A leucine near the N-terminus of the target, a helix-turn-helix domain protein from Eubacteriales, marked the binding site. It lay in a loop beside helices that presented both nonpolar and charged side chains, and a 63-residue minibinder faced this surface with two helices. All structures and outcomes described here were computed, and none was measured in an experiment.

Target sequence: MSQSALTFGNFINKKRKIKGITQKNVADALGVTTVYVCDIEKNRRYPPTKGDMLSKLAKILTLNEDEKNILYDLAGSDKGCAPPDLTEYIMSSDIIRTALRTAKKKATTDDWQQFIDNLHKK

Starting binder sequence: SEESPEERERRFEDRIMFSRALQIQVMLRREIEKNKGDPKKVEELERQLRIVAKMMEMLLELM

In the starting model, the binder's first helix ran past target D66, I70, D73 and S77. Its second helix lay along target S4, A5 and that leucine, L6, and reached F11 and K14. Each trial edited the best design so far and was compared with it.

Trial 1 made E61R, near the end of the second helix, and predicted affinity fell. Binder E61 had formed a salt bridge with target K14, whereas the arginine found no stable partner. Placing a positive charge beside the lysine probably turned an attraction into a repulsion.

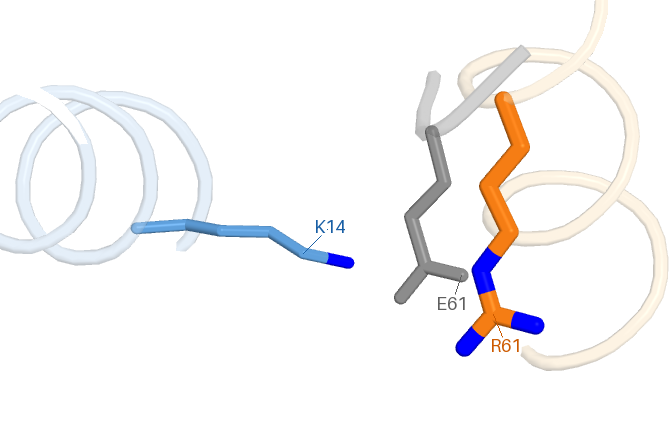
E61R is shown with target K14; in the close-ups, the old side chain is gray, the new one orange and the target's residues blue. Dashes in these pictures mark polar contacts in a single prediction; the text counts only contacts that most of the models share.

Trial 2 combined I32V in the first helix with L49S in the second, and underperformed in silico. Binder L49 had rested against target S4 and A5, while I32 had no lasting contact with the target. The variant could not be placed reliably. Both edits removed nonpolar bulk, which may have weakened either the interface or the binder's own fold.

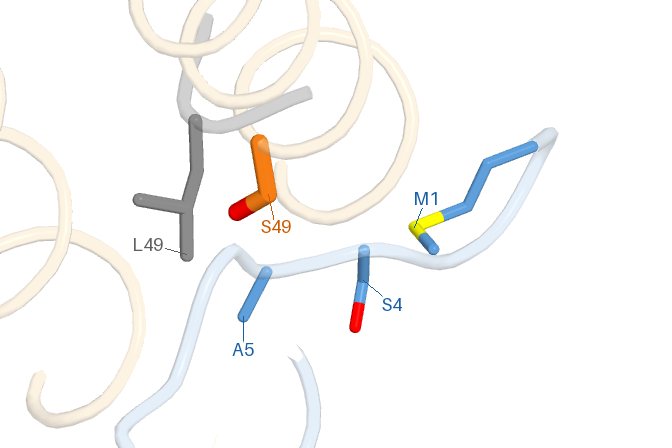
L49S is shown with target M1, S4 and A5.

In trial 3, F12Y and I32E, both in the first helix, were computed to be strongly unfavorable. Binder F12 had only grazed target Q113, and I32 lay off the interface, so the old contacts did not explain the loss. The variant's binding mode was uncertain, and a disturbance of the binder's fold was only one possibility.

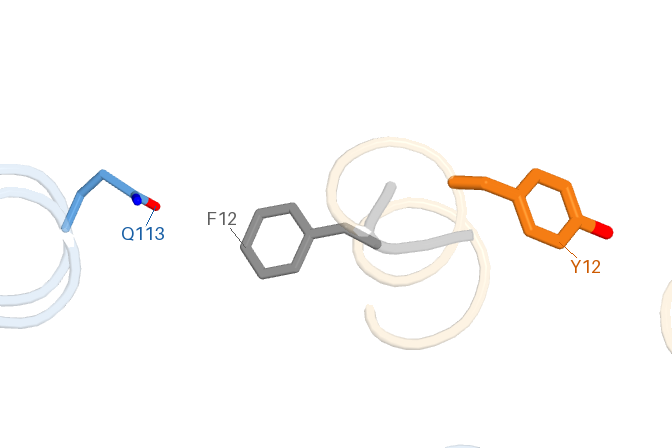
F12Y is shown with target Q113, with the variant laid onto the earlier design's pose.

Trial 4 made R50S in the second helix, and predicted affinity was essentially unchanged. The arginine had leaned against target S4, which the serine scarcely reached. That contact apparently contributed little, and the starting design was retained.

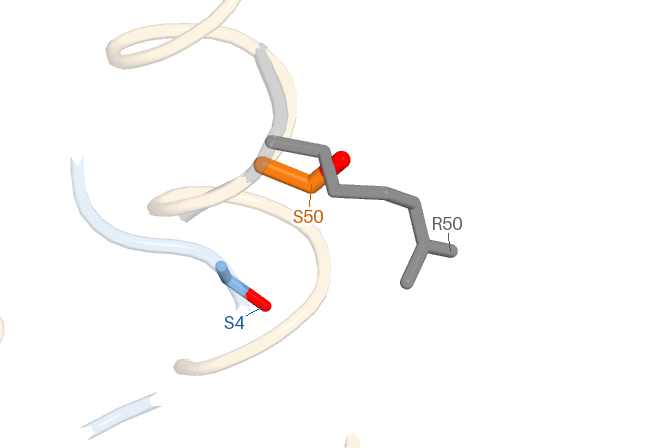
R50S is shown with target S4.

F18M and R50H, tested together in trial 5, lowered predicted affinity. Binder F18, in the first helix, had covered target I70, and R50 had met S4, but the variant gave no dependable arrangement. Because position 50 had tolerated serine, loss of the aromatic ring was the likelier cause, although histidine was not tested alone.

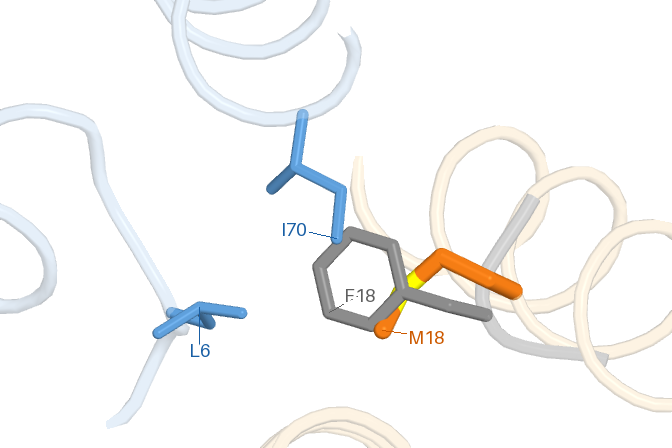
F18M is shown with target L6 and I70.

Trial 6 paired A21L in the first helix with A53R in the second, and outperformed the starting design in silico. Binder R53 kept the alanine's contacts with target A5 and L6, and added hydrogen bonds to N10 and to the backbone of Q3 and A5. Binder F18 also reached target L6. Arginine suits such a loop because its long stem can lie against nonpolar groups while its tip donates hydrogen bonds to exposed carbonyls. Position 21 engaged the target neither before nor after, so the contacts pointed to R53, without isolating it. Both edits were carried forward.

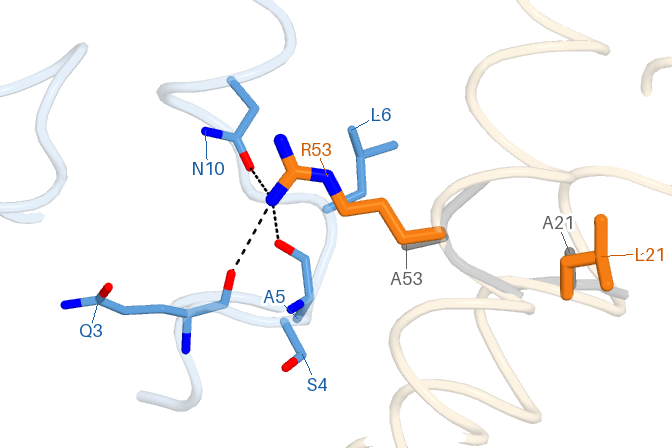
A53R and A21L are shown with target Q3, S4, A5, L6 and N10.

In trial 7, L60I and E61D at the end of the second helix raised predicted affinity. Binder L60 had been touching target F11 and K14, and the isoleucine touched F11 and I70. The shorter D61 preserved the salt bridge to K14. Elsewhere, binder L22 met target S77, R29 met M1, and R50 formed a hydrogen bond with S4, suggesting a small resettling of the interface. Neither edit could be credited alone, and both entered the best design so far.

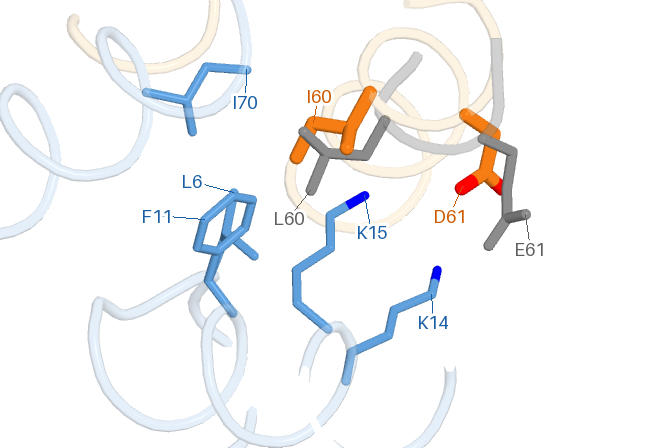
L60I and E61D are shown with target L6, F11, K14, K15 and I70.

Trial 8 made R15Y in the first helix, and predicted affinity rose sharply. The arginine had formed a salt bridge with target D66. The tyrosine instead lay across D66, N69 and I70 and made a hydrogen bond to D73. A broad ring with a hydroxyl at its tip appeared to fit this partly nonpolar, partly acidic patch better than a charge did. Binder R11 gained contact with target N64 and I60 with K14, while contacts with Q113 and S77 and the R50 hydrogen bond lapsed. The edit was kept.

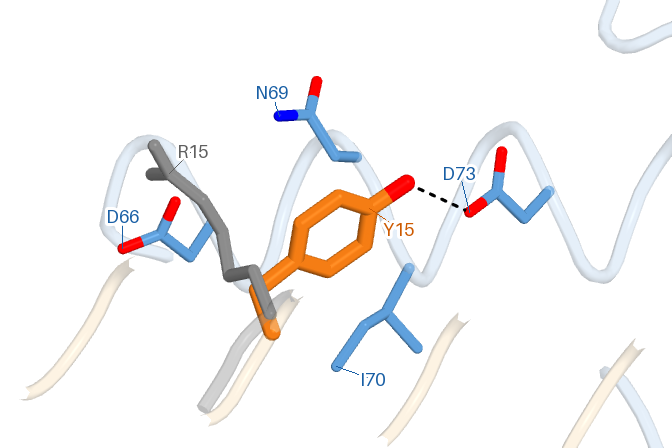
R15Y is shown with target D66, N69, I70 and D73, with the old binder laid onto the new pose.

Trial 9 changed the same position with Y15Q and underperformed by a wide margin in silico. Of the tyrosine's partners, glutamine retained only target D66, and binder R11 no longer nestled against N64 and D66. New contacts with target I116 and S77 did not compensate. A polar side chain without the ring was apparently insufficient.

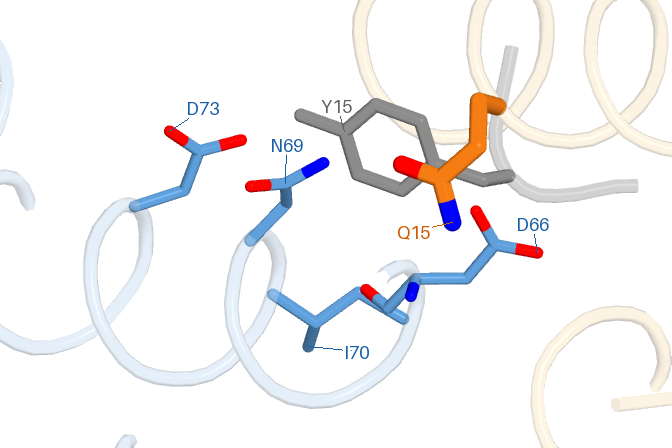
Y15Q is shown with target D66, N69, I70 and D73.

Trial 10 combined R53A with M63L at the binder's C-terminus, a pair computed to be unfavorable. Alanine still touched target A5 and L6 but lost all the arginine's hydrogen bonds. Binder L63 gave up the methionine's contact with target I70 and made a backbone hydrogen bond to N64. Either loss could have accounted for the result.

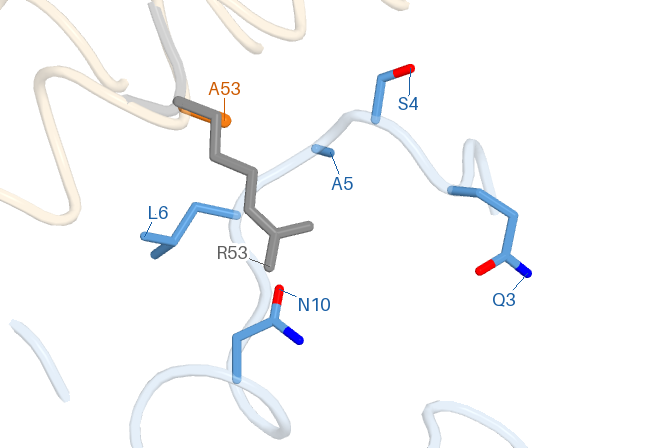
R53A is shown with target Q3, S4, A5, L6 and N10.

With R29L and I60F in trial 11, predicted affinity fell steeply. Binder R29, in the first helix, had touched target M1, and I60 had sat against F11 and K14. Phenylalanine may have been too large for that space, but the variant's placement was doubtful and the two edits could not be separated.

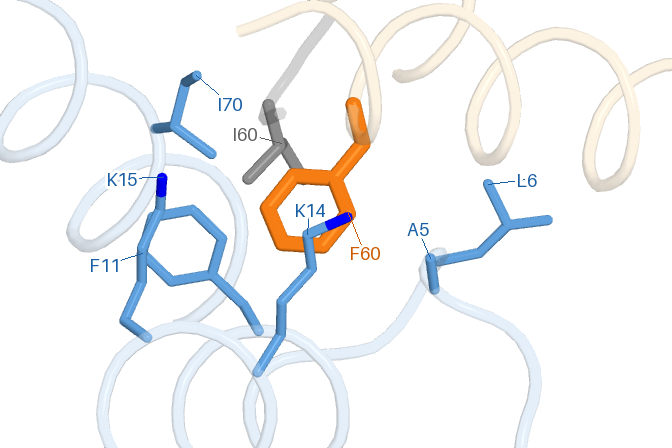
I60F is shown with target A5, L6, F11, K14, K15 and I70.

Trial 12 made E46D in the second helix, which was neutral in silico and was not adopted. Glutamate had formed hydrogen bonds with target S2 and S4, and the shorter aspartate reached only S4. The bond to S2 therefore seemed dispensable.

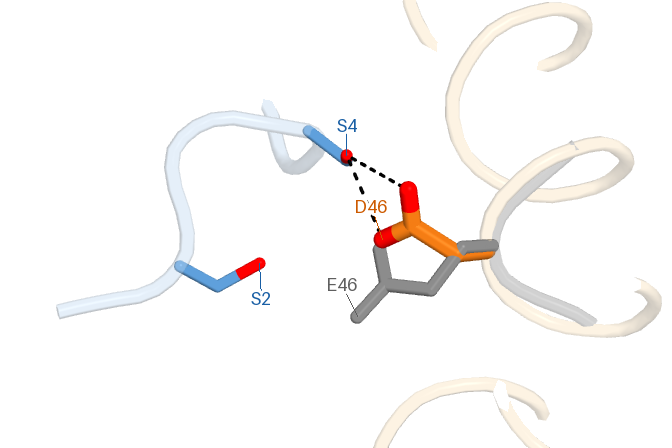
E46D is shown with target S2 and S4.

In trial 13, Y15M and R53H produced a large drop in predicted affinity. Binder M15 touched target D66 and I70 but lost N69 and the hydrogen bond to D73. H53 still bonded to the loop backbone, now at target S4 and A5, but missed Q3 and N10. A new salt bridge from binder E57 to target K14 did not make up the difference. The result agreed with a preference for tyrosine at position 15, though both edits may have contributed.

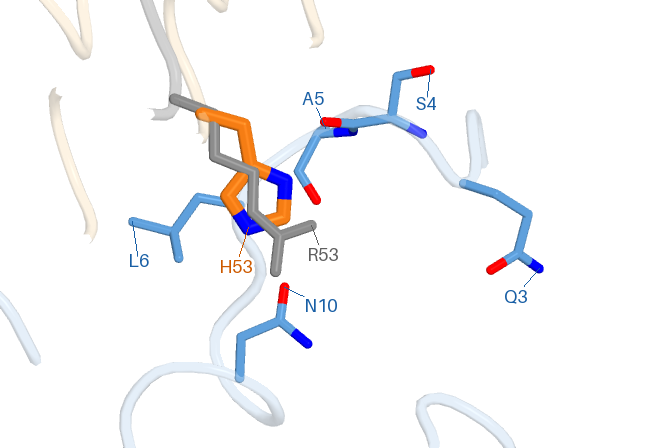
R53H is shown with target Q3, S4, A5, L6 and N10.

Trial 14 made L22I in the first helix, and it was computed to be highly unfavorable. Leucine had lain against target D73, whereas isoleucine met L74, and binder F18 lost its contact with L6. Isoleucine branches closer to the backbone, and this difference in shape may have shifted how the helix sat on the target.

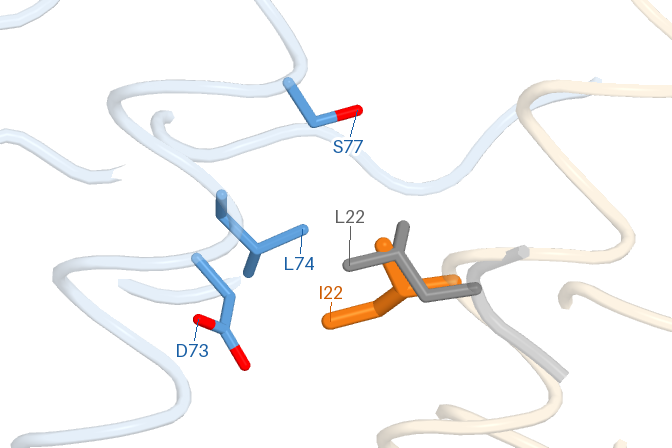
L22I is shown with target D73, L74 and S77.

M63A, in trial 15, markedly underperformed in silico. The terminal methionine had reached target I70, while alanine only brushed K15 and E67. A long, flexible, nonpolar side chain probably helped shield I70 from water, even from the very end of the chain.

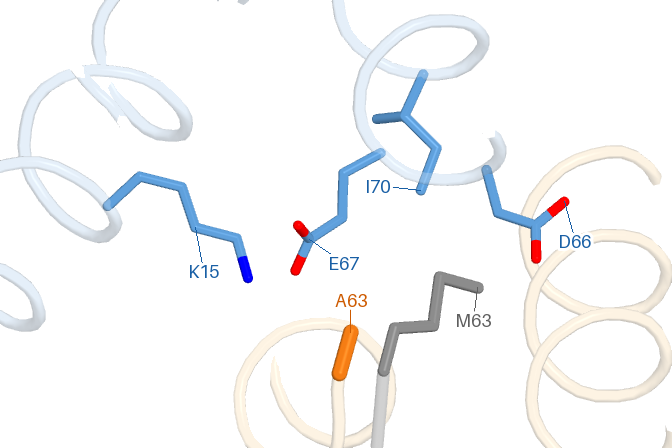
M63A is shown with target K15, D66, E67 and I70.

Trial 16 paired E46Y with D61E, and predicted affinity declined. Binder Y46 rested on target S4 but lost the glutamate's hydrogen bonds to S2 and S4, and R50 lost contact with S4. E61 kept the salt bridge to target K14. The contact changes pointed toward position 46, but a cost from the longer acid at 61 could not be excluded.

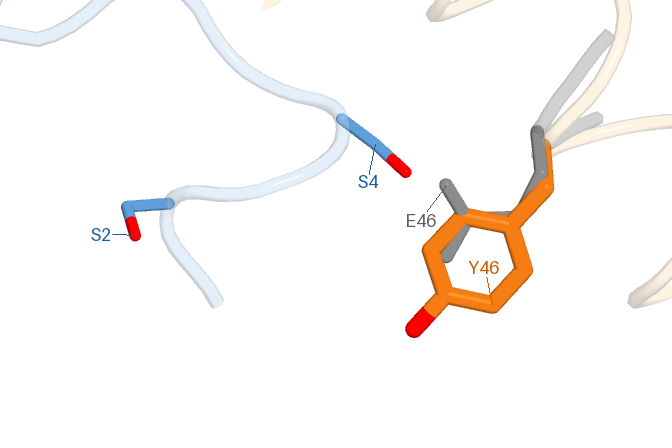
E46Y is shown with target S2 and S4.

The best design overall came from trial 8 and carried R15Y, A21L, A53R, L60I and E61D. It far outperformed the starting design in silico, and its interface was modelled with confidence.

Final binder sequence: SEESPEERERRFEDYIMFSRLLQIQVMLRREIEKNKGDPKKVEELERQLRIVRKMMEMLIDLM

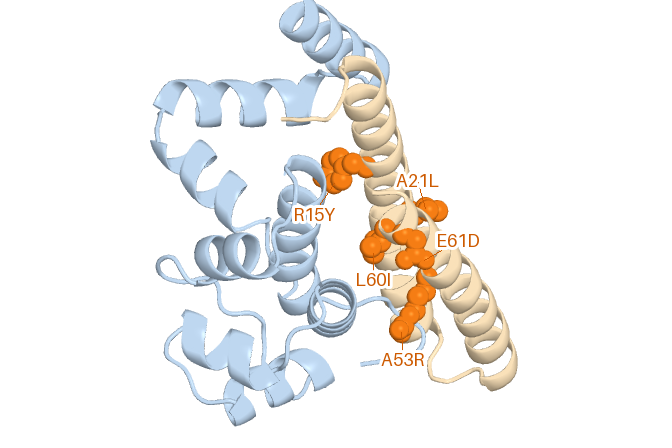
The final complex is shown with the target in pale blue, the binder in pale orange and the side chains that differ from the start as orange spheres.

The predictions favored a binder that covered target L6 and I70 with nonpolar groups and formed polar bonds around them. The clearest preferences were tyrosine at binder position 15, spanning target D66 to D73, leucine at 22, and a long nonpolar residue such as methionine at 63. Support from paired edits, and so less certain, went to phenylalanine at 18, leucine at 49, isoleucine at 60 and an arginine at 53 bonding to the target's N-terminal loop and N10. An acidic residue was favored at 61, opposite target K14, while position 46 accepted either acid and position 50 tolerated serine. The predictions argued against a positive charge at 61, losing the ring at 15, isoleucine at 22, shortening 63 to alanine and, more tentatively, aromatic bulk at 46 or 60.